# Minibinder mutations against a pyruvate:ferredoxin oxidoreductase core domain

Target, a bacterial pyruvate:ferredoxin oxidoreductase core domain-containing protein: MGKKYQEMADSELRYETYQSEDAALLLVAYGYVARVCKEAINTARAEGLKVGLLRPITLWPFPYQVIRDKVDLGCRFLVVEDSLGQMVEDVRIAVQGRAEVHFLGLLSRHLPTDGGMILPGKVLEEIRRLS

Starting binder, 94 residues: GLFAGLSAEEIYDAQEEIYDFVLESGSEEAMEAYREAYREIRPAHVRAYLGEDKESPREIALFALRVQYRYLRERVPDNPEVQRFLDRLYRRLQ

This is the structural model for those sequences.
Amino acid sequence: MGKKYQEMADSELRYETYQSEDAALLLVAYGYVARVCKEAINTARAEGLKVGLLRPITLWPFPYQVIRDKVDLGCRFLVVEDSLGQMVEDVRIAVQGRAEVHFLGLLSRHLPTDGGMILPGKVLEEIRRLS
Amino acid sequence: GLFAGLSAEEIYDAQEEIYDFVLESGSEEAMEAYREAYREIRPAHVRAYLGEDKESPREIALFALRVQYRYLRERVPDNPEVQRFLDRLYRRLQ
């Protein structure tokens, strides 16, 4: 049951993974954006694309080490965030130039559904472009 | 001090609540305050990661929550929706 990402004696989980074991492209997203990304990943997986998600549970502390471990496995990254955070910079700190880090950020005020939300269709477009 | 009695889980939940609120607010000033707070938090956080400082995950998270709360309180004083949100948050979490 979710126990695959327990890392140590510290029982506080600071990240979750979704479809990440065989992912060549790993999305990194927080909050509601992570839920949007899961929808896009489900569609992309149905199309045969090897994409997964790493979801920080907290931004502070940020799970730098799990990202570094994925670099060692050869993953590329797509950081998906609204205009709020600078999480992509933390991902770049973890990666230290050893893997591609792509960024998707949107001006959410102009979305048809109001409220500055990233839509699954836009995420899916980026997954396809990068795959 | 501010929010000192919270568990780690309560702090993590508050961090995400602030994130979601700022996104839903539509306030460019709140968004910028959030970004500025992020930039203030990062150096201390990176030092803890790289330099083996002994701050616990909870202590790092609490520092970040306090900075986020302070920036929204001080940088967006004229937005009543933001200030009411902060008032509700403070009352619930103190």

The site runs from the target's W60 and P61, across its loop at D82 to L84, to a helix bearing Q86, E89 and D90. The binder meets it with three helices. Helix 1 lies along target Y30, T58 and L84, helix 2 stretches from target R109 to Y64, and helix 3 rests against target W60 and P61. Residues below belong to the binder unless marked as the target's.

All structures, and all gains and losses reported here, are computational estimates rather than measurements.

Mutant 1. When A8→I and Y38→W are modeled, the predicted complex is greatly destabilized relative to the start. No reliable placement of the binder emerges. A8 on helix 1 has no regular contact, whereas Y38 on helix 2 lies against target W60, G85 and Q86 and hydrogen-bonds to target D90 and the M87 backbone. Tryptophan is bulkier and lacks the hydroxyl, making it the likelier cause. The starting design is kept.

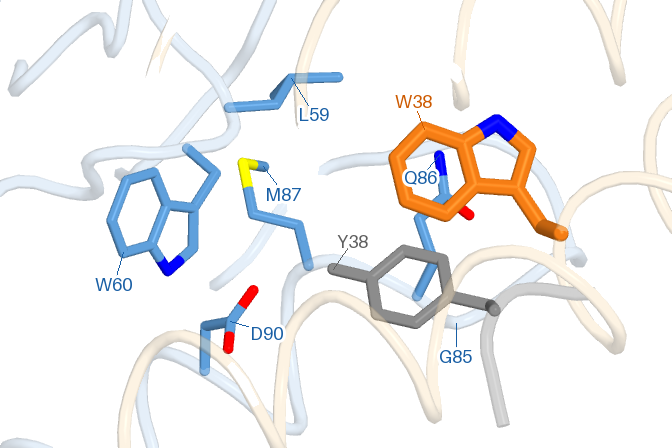
Y38→W near target W60, Q86, M87 and D90, with the old side chain gray, the new one orange and target residues blue. The close-ups each come from a single predicted structure, whose polar contacts are dashed; the text goes by what most predictions agree on, which may be fewer bonds.

Mutant 2. Once R42→Y and I60→M are made, the predicted interaction is severely undermined, leaving no dependable bound structure. R42 on helix 2 forms salt bridges with target E89 and D90, which neutral tyrosine cannot do. I60 on helix 3 touches target W60 and P61, so a more flexible methionine there may also contribute.

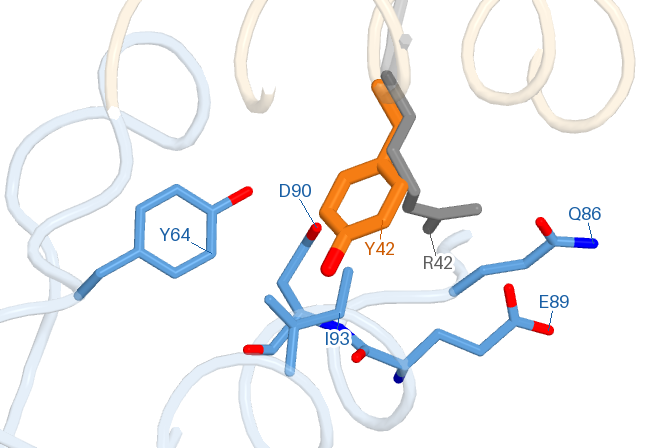
R42→Y, overlaid on the earlier pose, beside target Q86, E89 and D90.

Mutant 3. With A8→G and E28→Q in place, predicted binding is weaker than for the best design so far. E28 on helix 2 pairs with target R109, while uncharged glutamine makes no lasting contact. Position 8 stays clear of the target, but glycine may loosen helix 1. Either effect could account for the decline, and neither mutation is kept.

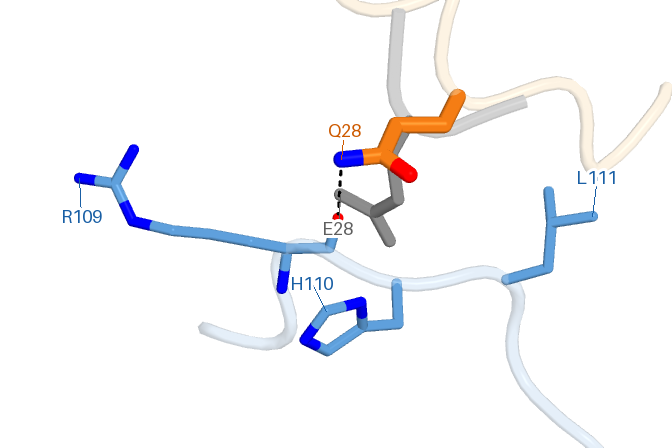
E28→Q near target R109 and H110.

Mutant 4. When R35→K and R42→L are modeled, the predicted complex is much less stable, and its arrangement is uncertain. R35 on helix 2 hydrogen-bonds to the side chain and backbone of target S83. Lysine keeps the charge but lacks arginine's broad hydrogen-bonding head, and leucine at 42 offers nothing to target E89 and D90.

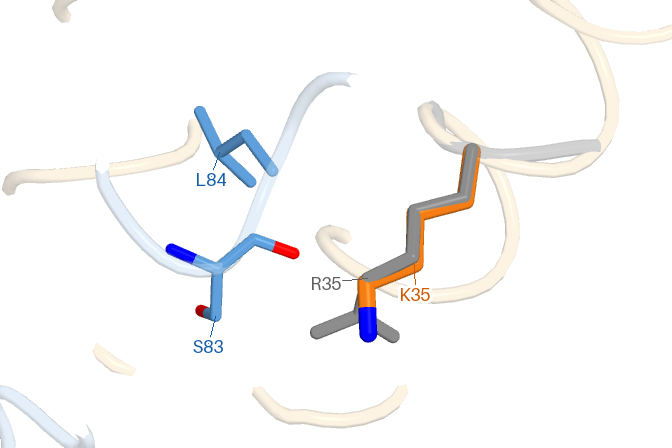
R35→K, overlaid on the earlier pose, beside target S83 and L84.

Mutant 5. Once R35→G and R42→Y are made, the predicted interaction is badly weakened. Again the binder finds no clear position. Glycine removes the side chain that reaches target S83 and L84, and tyrosine removes the charge facing the acidic target helix. The two arginines change together, so their shares cannot be separated.

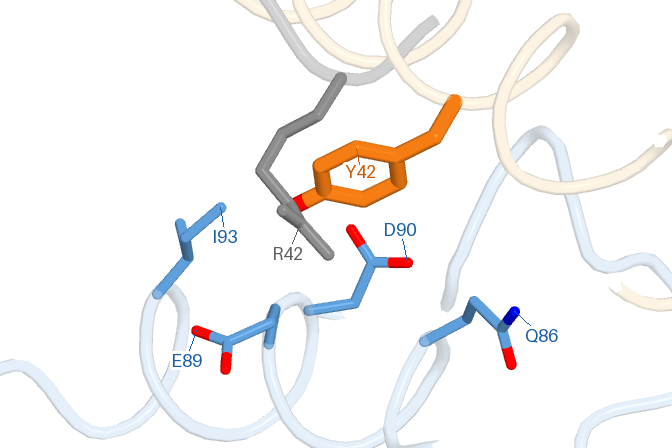
R42→Y near target Q86, E89, D90 and I93.

Mutant 6. With E16→D and Y49→W in place, predicted binding is stronger than for the best design so far, still the start. Y49 on helix 2 touches only target Y64. Tryptophan spreads across target Y5, Y64 and R68 and hydrogen-bonds to target Q65. On helix 1, the shorter D16 gives up contact with target Y30 and G31 and just grazes target I57. The larger ring probably supplies the gain, outweighing the loss of R42's salt bridge to target E89. Both mutations are carried forward.

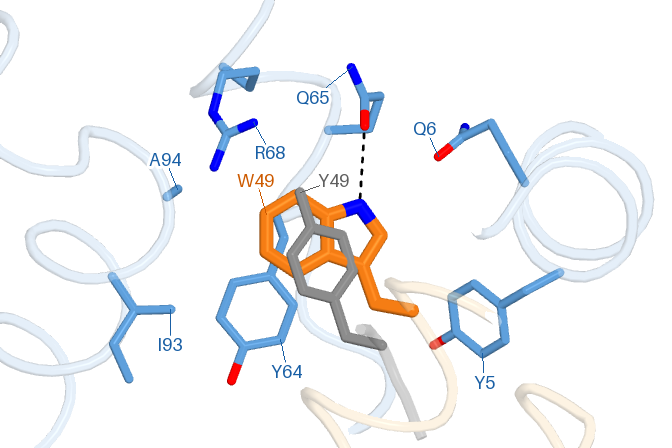
Y49→W among target Y5, Y64, Q65 and R68.

Mutant 7. When A8→F and A44→V are modeled, the predicted complex is stabilized. Phenylalanine reaches target E12 and P61, which alanine does not, and aromatic rings sit well against proline. Position 44 on helix 2 stays off the target, although W49 nearby gains a backbone hydrogen bond with target G2. The added surface at position 8 is the most direct explanation. This mutant becomes the best design so far.

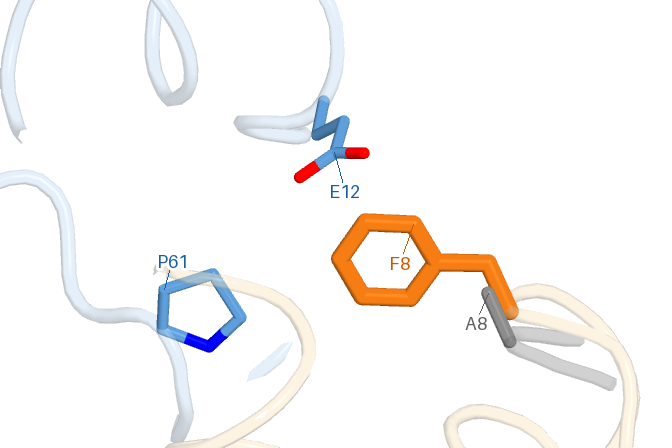
A8→F beside target E12 and P61.

Mutant 8. Once D16→E and L23→F are made, the predicted interaction is sharply undermined. D16 by now hydrogen-bonds to target Y30, and the restored glutamate contacts target Y30 and G31 and forms a salt bridge with target R55. However, F23 on helix 1 touches target D82 and S83 where leucine touches D82 and L84. Y19 also leaves target L84, and Q15 loses its bond to the target W60 backbone. The new polar contacts apparently cannot repay these losses, so both mutations are dropped.

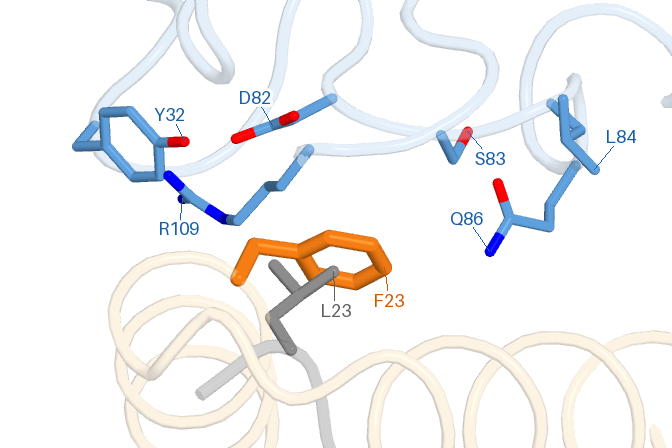
L23→F near target D82, S83 and L84.

Mutant 9. With H45→A and P57→N in place, predicted binding is stronger than for the best design so far. H45 on helix 2 touches target W60, P61, F62 and Y64 and hydrogen-bonds to target Y5 and the F62 backbone, but alanine retains only W60. At the start of helix 3, P57 meets target Y5, M8, A9 and P61, and asparagine retains only P61. Y38 also loses its bond to target D90, so the contacts do not readily explain the gain. Smaller A45 may let the binder settle differently, since F8 now reaches target T58, R35 target L84 and W49 target A94. Both mutations are carried forward.

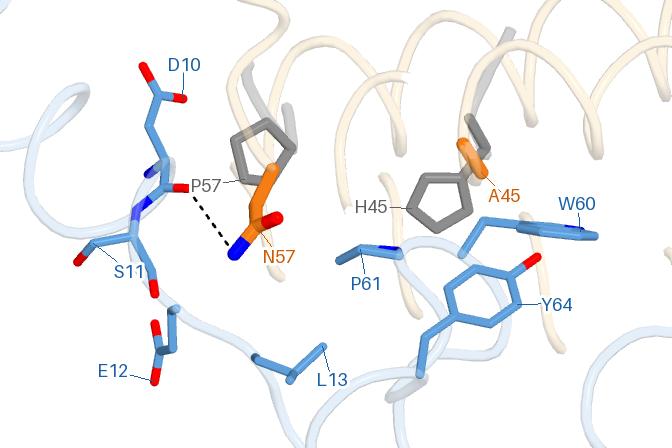
P57→N and H45→A near target W60, P61 and Y64.

Mutant 10. When E9→L and A64→Q are modeled, the predicted complex is strongly destabilized, with no trustworthy binding geometry. E9 on helix 1 forms a salt bridge with target R14, which leucine cannot keep. A64 on helix 3 sits against target W60, where a longer, polar glutamine may not fit.

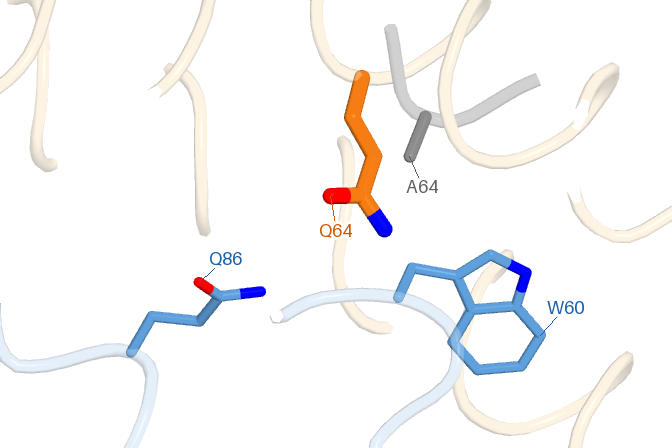
A64→Q beside target W60 and Q86.

Mutant 11. Once R58→I and I60→Q are made, the predicted interaction is greatly weakened. Position 58 on helix 3 has no regular target contact before or after. I60 rests on target P61, and polar glutamine gives that up. The binder shifts, separating F8 from target P61 and Y19 from target L84. Together with mutant 2, this suggests that isoleucine's branched, nonpolar shape helps seat helix 3.

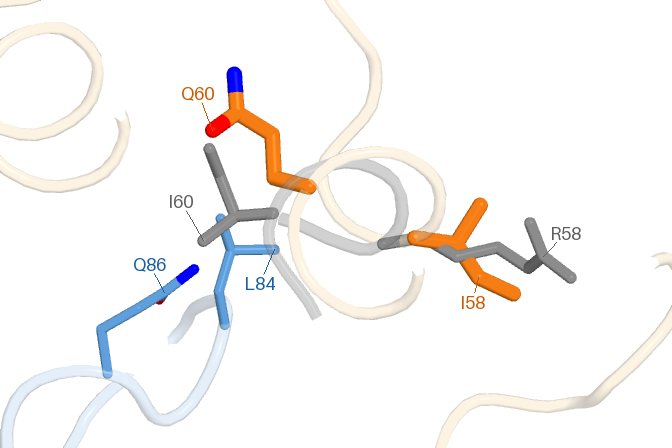
R58→I and I60→Q, with the old binder overlaid on the new pose, and target L84 and Q86 drawn.

Mutant 12. With Y12→K and I41→R in place, predicted binding is far weaker than for the best design so far. No convincing complex forms. Y12 on helix 1 covers target I57 and T58, and I41 on helix 2 lies against target W60. Both become long, charged side chains, which are probably costly to bury on these largely nonpolar surfaces.

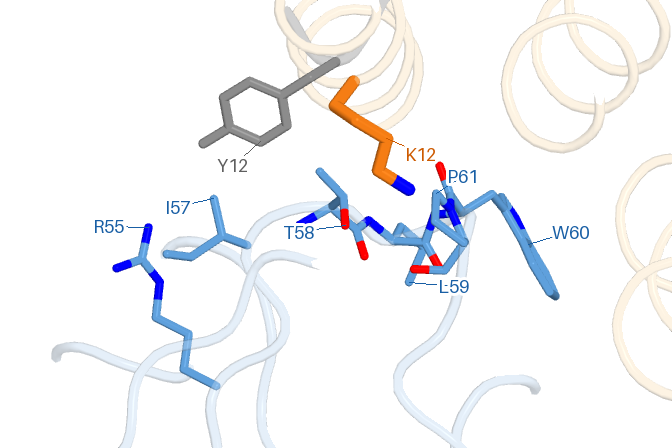
Y12→K, overlaid on the earlier pose, near target R55, I57 and T58.

Mutant 13. When E28→Y and R42→E are modeled, the predicted complex is heavily destabilized. R42 hydrogen-bonds to target Q86, lies against target I93 and pairs with target D90. Glutamate instead puts a negative charge next to that aspartate, and repulsion is a likely cause. Position 28 trades its hydrogen bond with target H110 for one with target R109, while F8 and Y12 lose part of their contact.

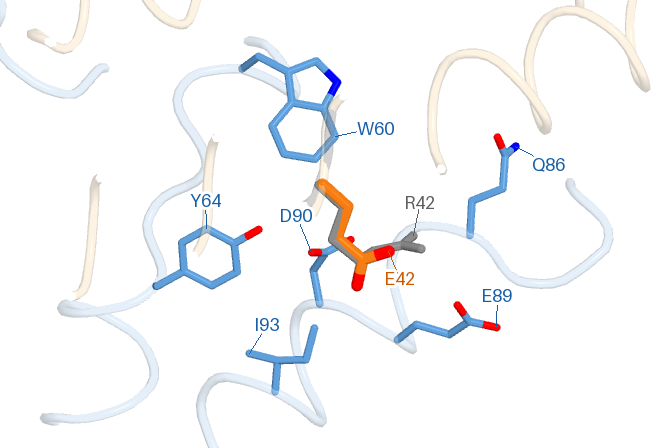
R42→E near target Q86, E89, D90 and I93.

Mutant 14. Once Y38→H and S56→R are made, the predicted interaction is markedly undermined. Y38 spans target W60, Q86 and M87. The smaller histidine touches and hydrogen-bonds to W60 but misses the other two. Loop position 56 stays off the target. The binder moves, and although R42 regains target E89, F8 leaves target R14 and T58. Tyrosine seems to fill this space better than either the smaller ring or the larger one of mutant 1.

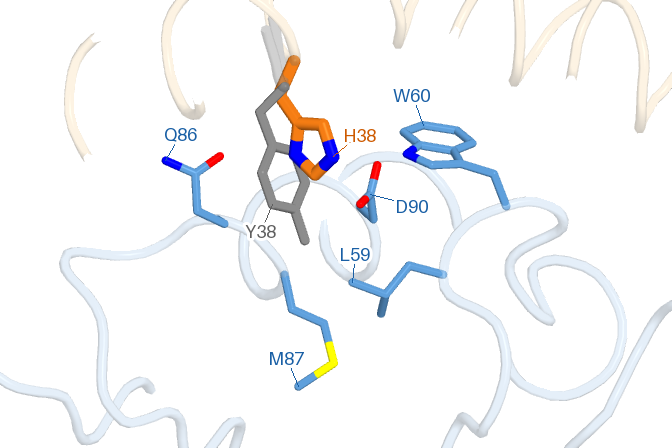
Y38→H beside target W60, Q86 and M87.

Mutant 15. With Y38→R and R42→N in place, predicted binding is much weaker than for the best design so far, and the binder's position is unresolved. Arginine at 38 replaces the ring lying against target W60 and M87. Asparagine at 42 is neutral and probably too short to span target Q86, D90 and I93. A positive charge one helical turn away does not appear to stand in for R42.

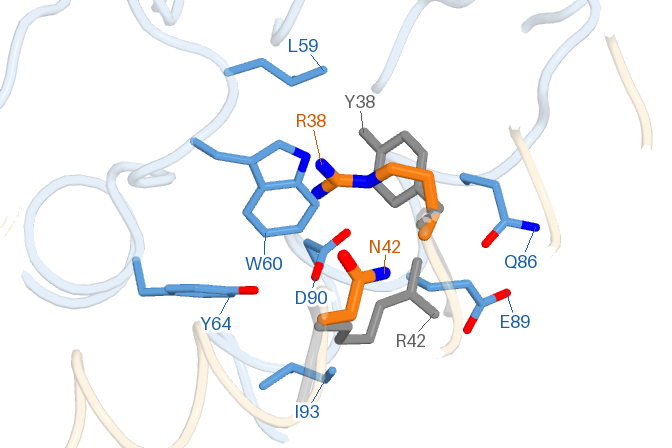
R42→N and Y38→R, overlaid on the earlier pose, near target W60, Q86 and D90.

Mutant 16. When Y12→N and M31→F are modeled, the predicted complex is substantially destabilized. Asparagine keeps target T58 but no longer reaches target I57. M31 on helix 2 touches target S83 and L84, while the stiffer phenylalanine touches only S83. Y19 also loses target L84, and E9 its salt bridge to target R14. As in mutant 8, a new ring beside target L84 may disturb the side chains gathered around it.

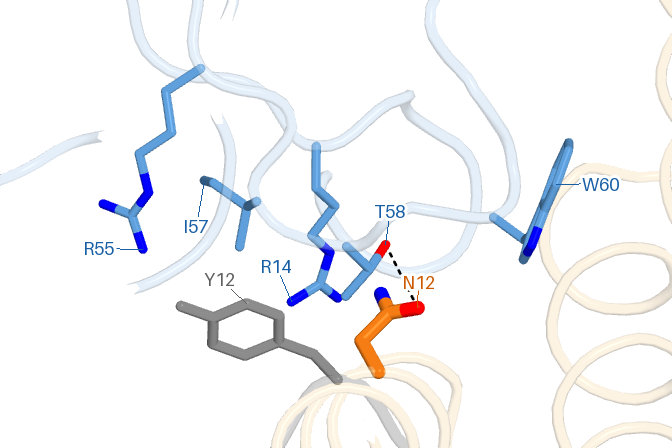
Y12→N near target R14, I57 and T58.

Mutant 17. Once I41→F and R42→H are made, the predicted interaction is severely weakened, and no settled bound structure is found. Phenylalanine may crowd target W60 where isoleucine fits. Histidine is shorter than arginine and mostly neutral, so it is a poor partner for target D90.

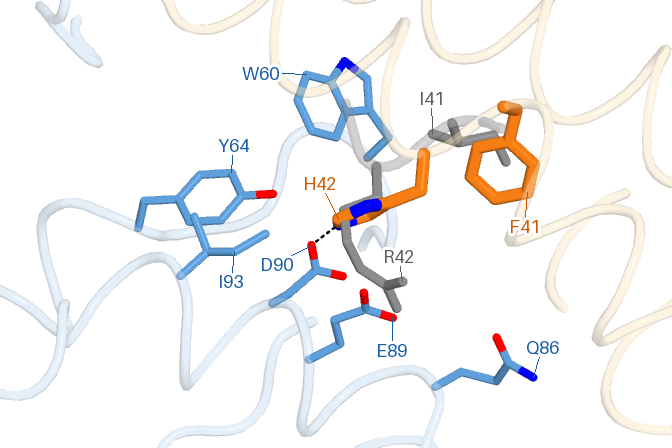
R42→H and I41→F near target W60, Q86 and D90.

The best design overall is mutant 9, which is predicted to bind far better than the start and has a confidently modeled interface. It carries A8→F, E16→D, A44→V, H45→A, Y49→W and P57→N.

Final binder: GLFAGLSFEEIYDAQDEIYDFVLESGSEEAMEAYREAYREIRPVAVRAWLGEDKESNREIALFALRVQYRYLRERVPDNPEVQRFLDRLYRRLQ

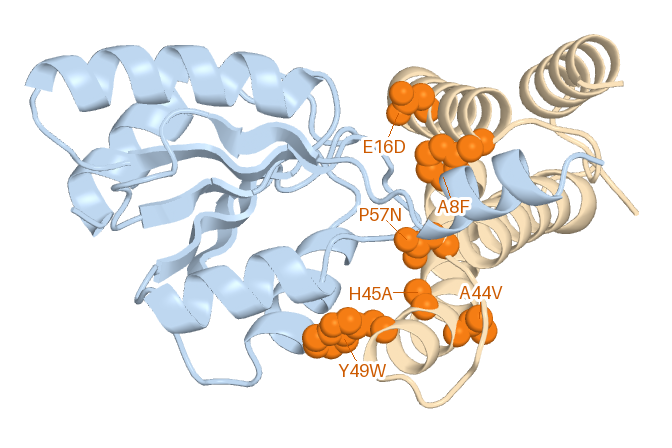
The final complex, with the target pale blue, the binder pale orange and side chains that differ from the start as orange spheres.

Every mutation was tested in a pair, so the preferences of single positions are inferences. The predictions favor a close, mostly nonpolar fit around target W60 and P61: tyrosine at 38, isoleucine at 41 and 60, and alanine at 45 and 64, with Q15 bonding to the target backbone. Target L84 is best surrounded by Y19, L23, M31 and Y34, and target I57 and T58 are best covered by Y12. There appears to be room for large aromatics at the edges, with F8 against target P61 and W49 against target Y64, Q65 and R68.

Among polar contacts, the predictions favor arginine at 42 for target Q86 and D90, since every mutant replacing it fares far worse. They also favor arginine at 35 for the target S83 and L84 backbone, and acidic side chains at 9, 16 and 28 for target R14, Y30 and R109 or H110. They argue against a negative charge facing target D90, phenylalanine at 23 or 31, charged or small polar residues at 12, and bulkier or more polar side chains at 41 and 64 beside target W60.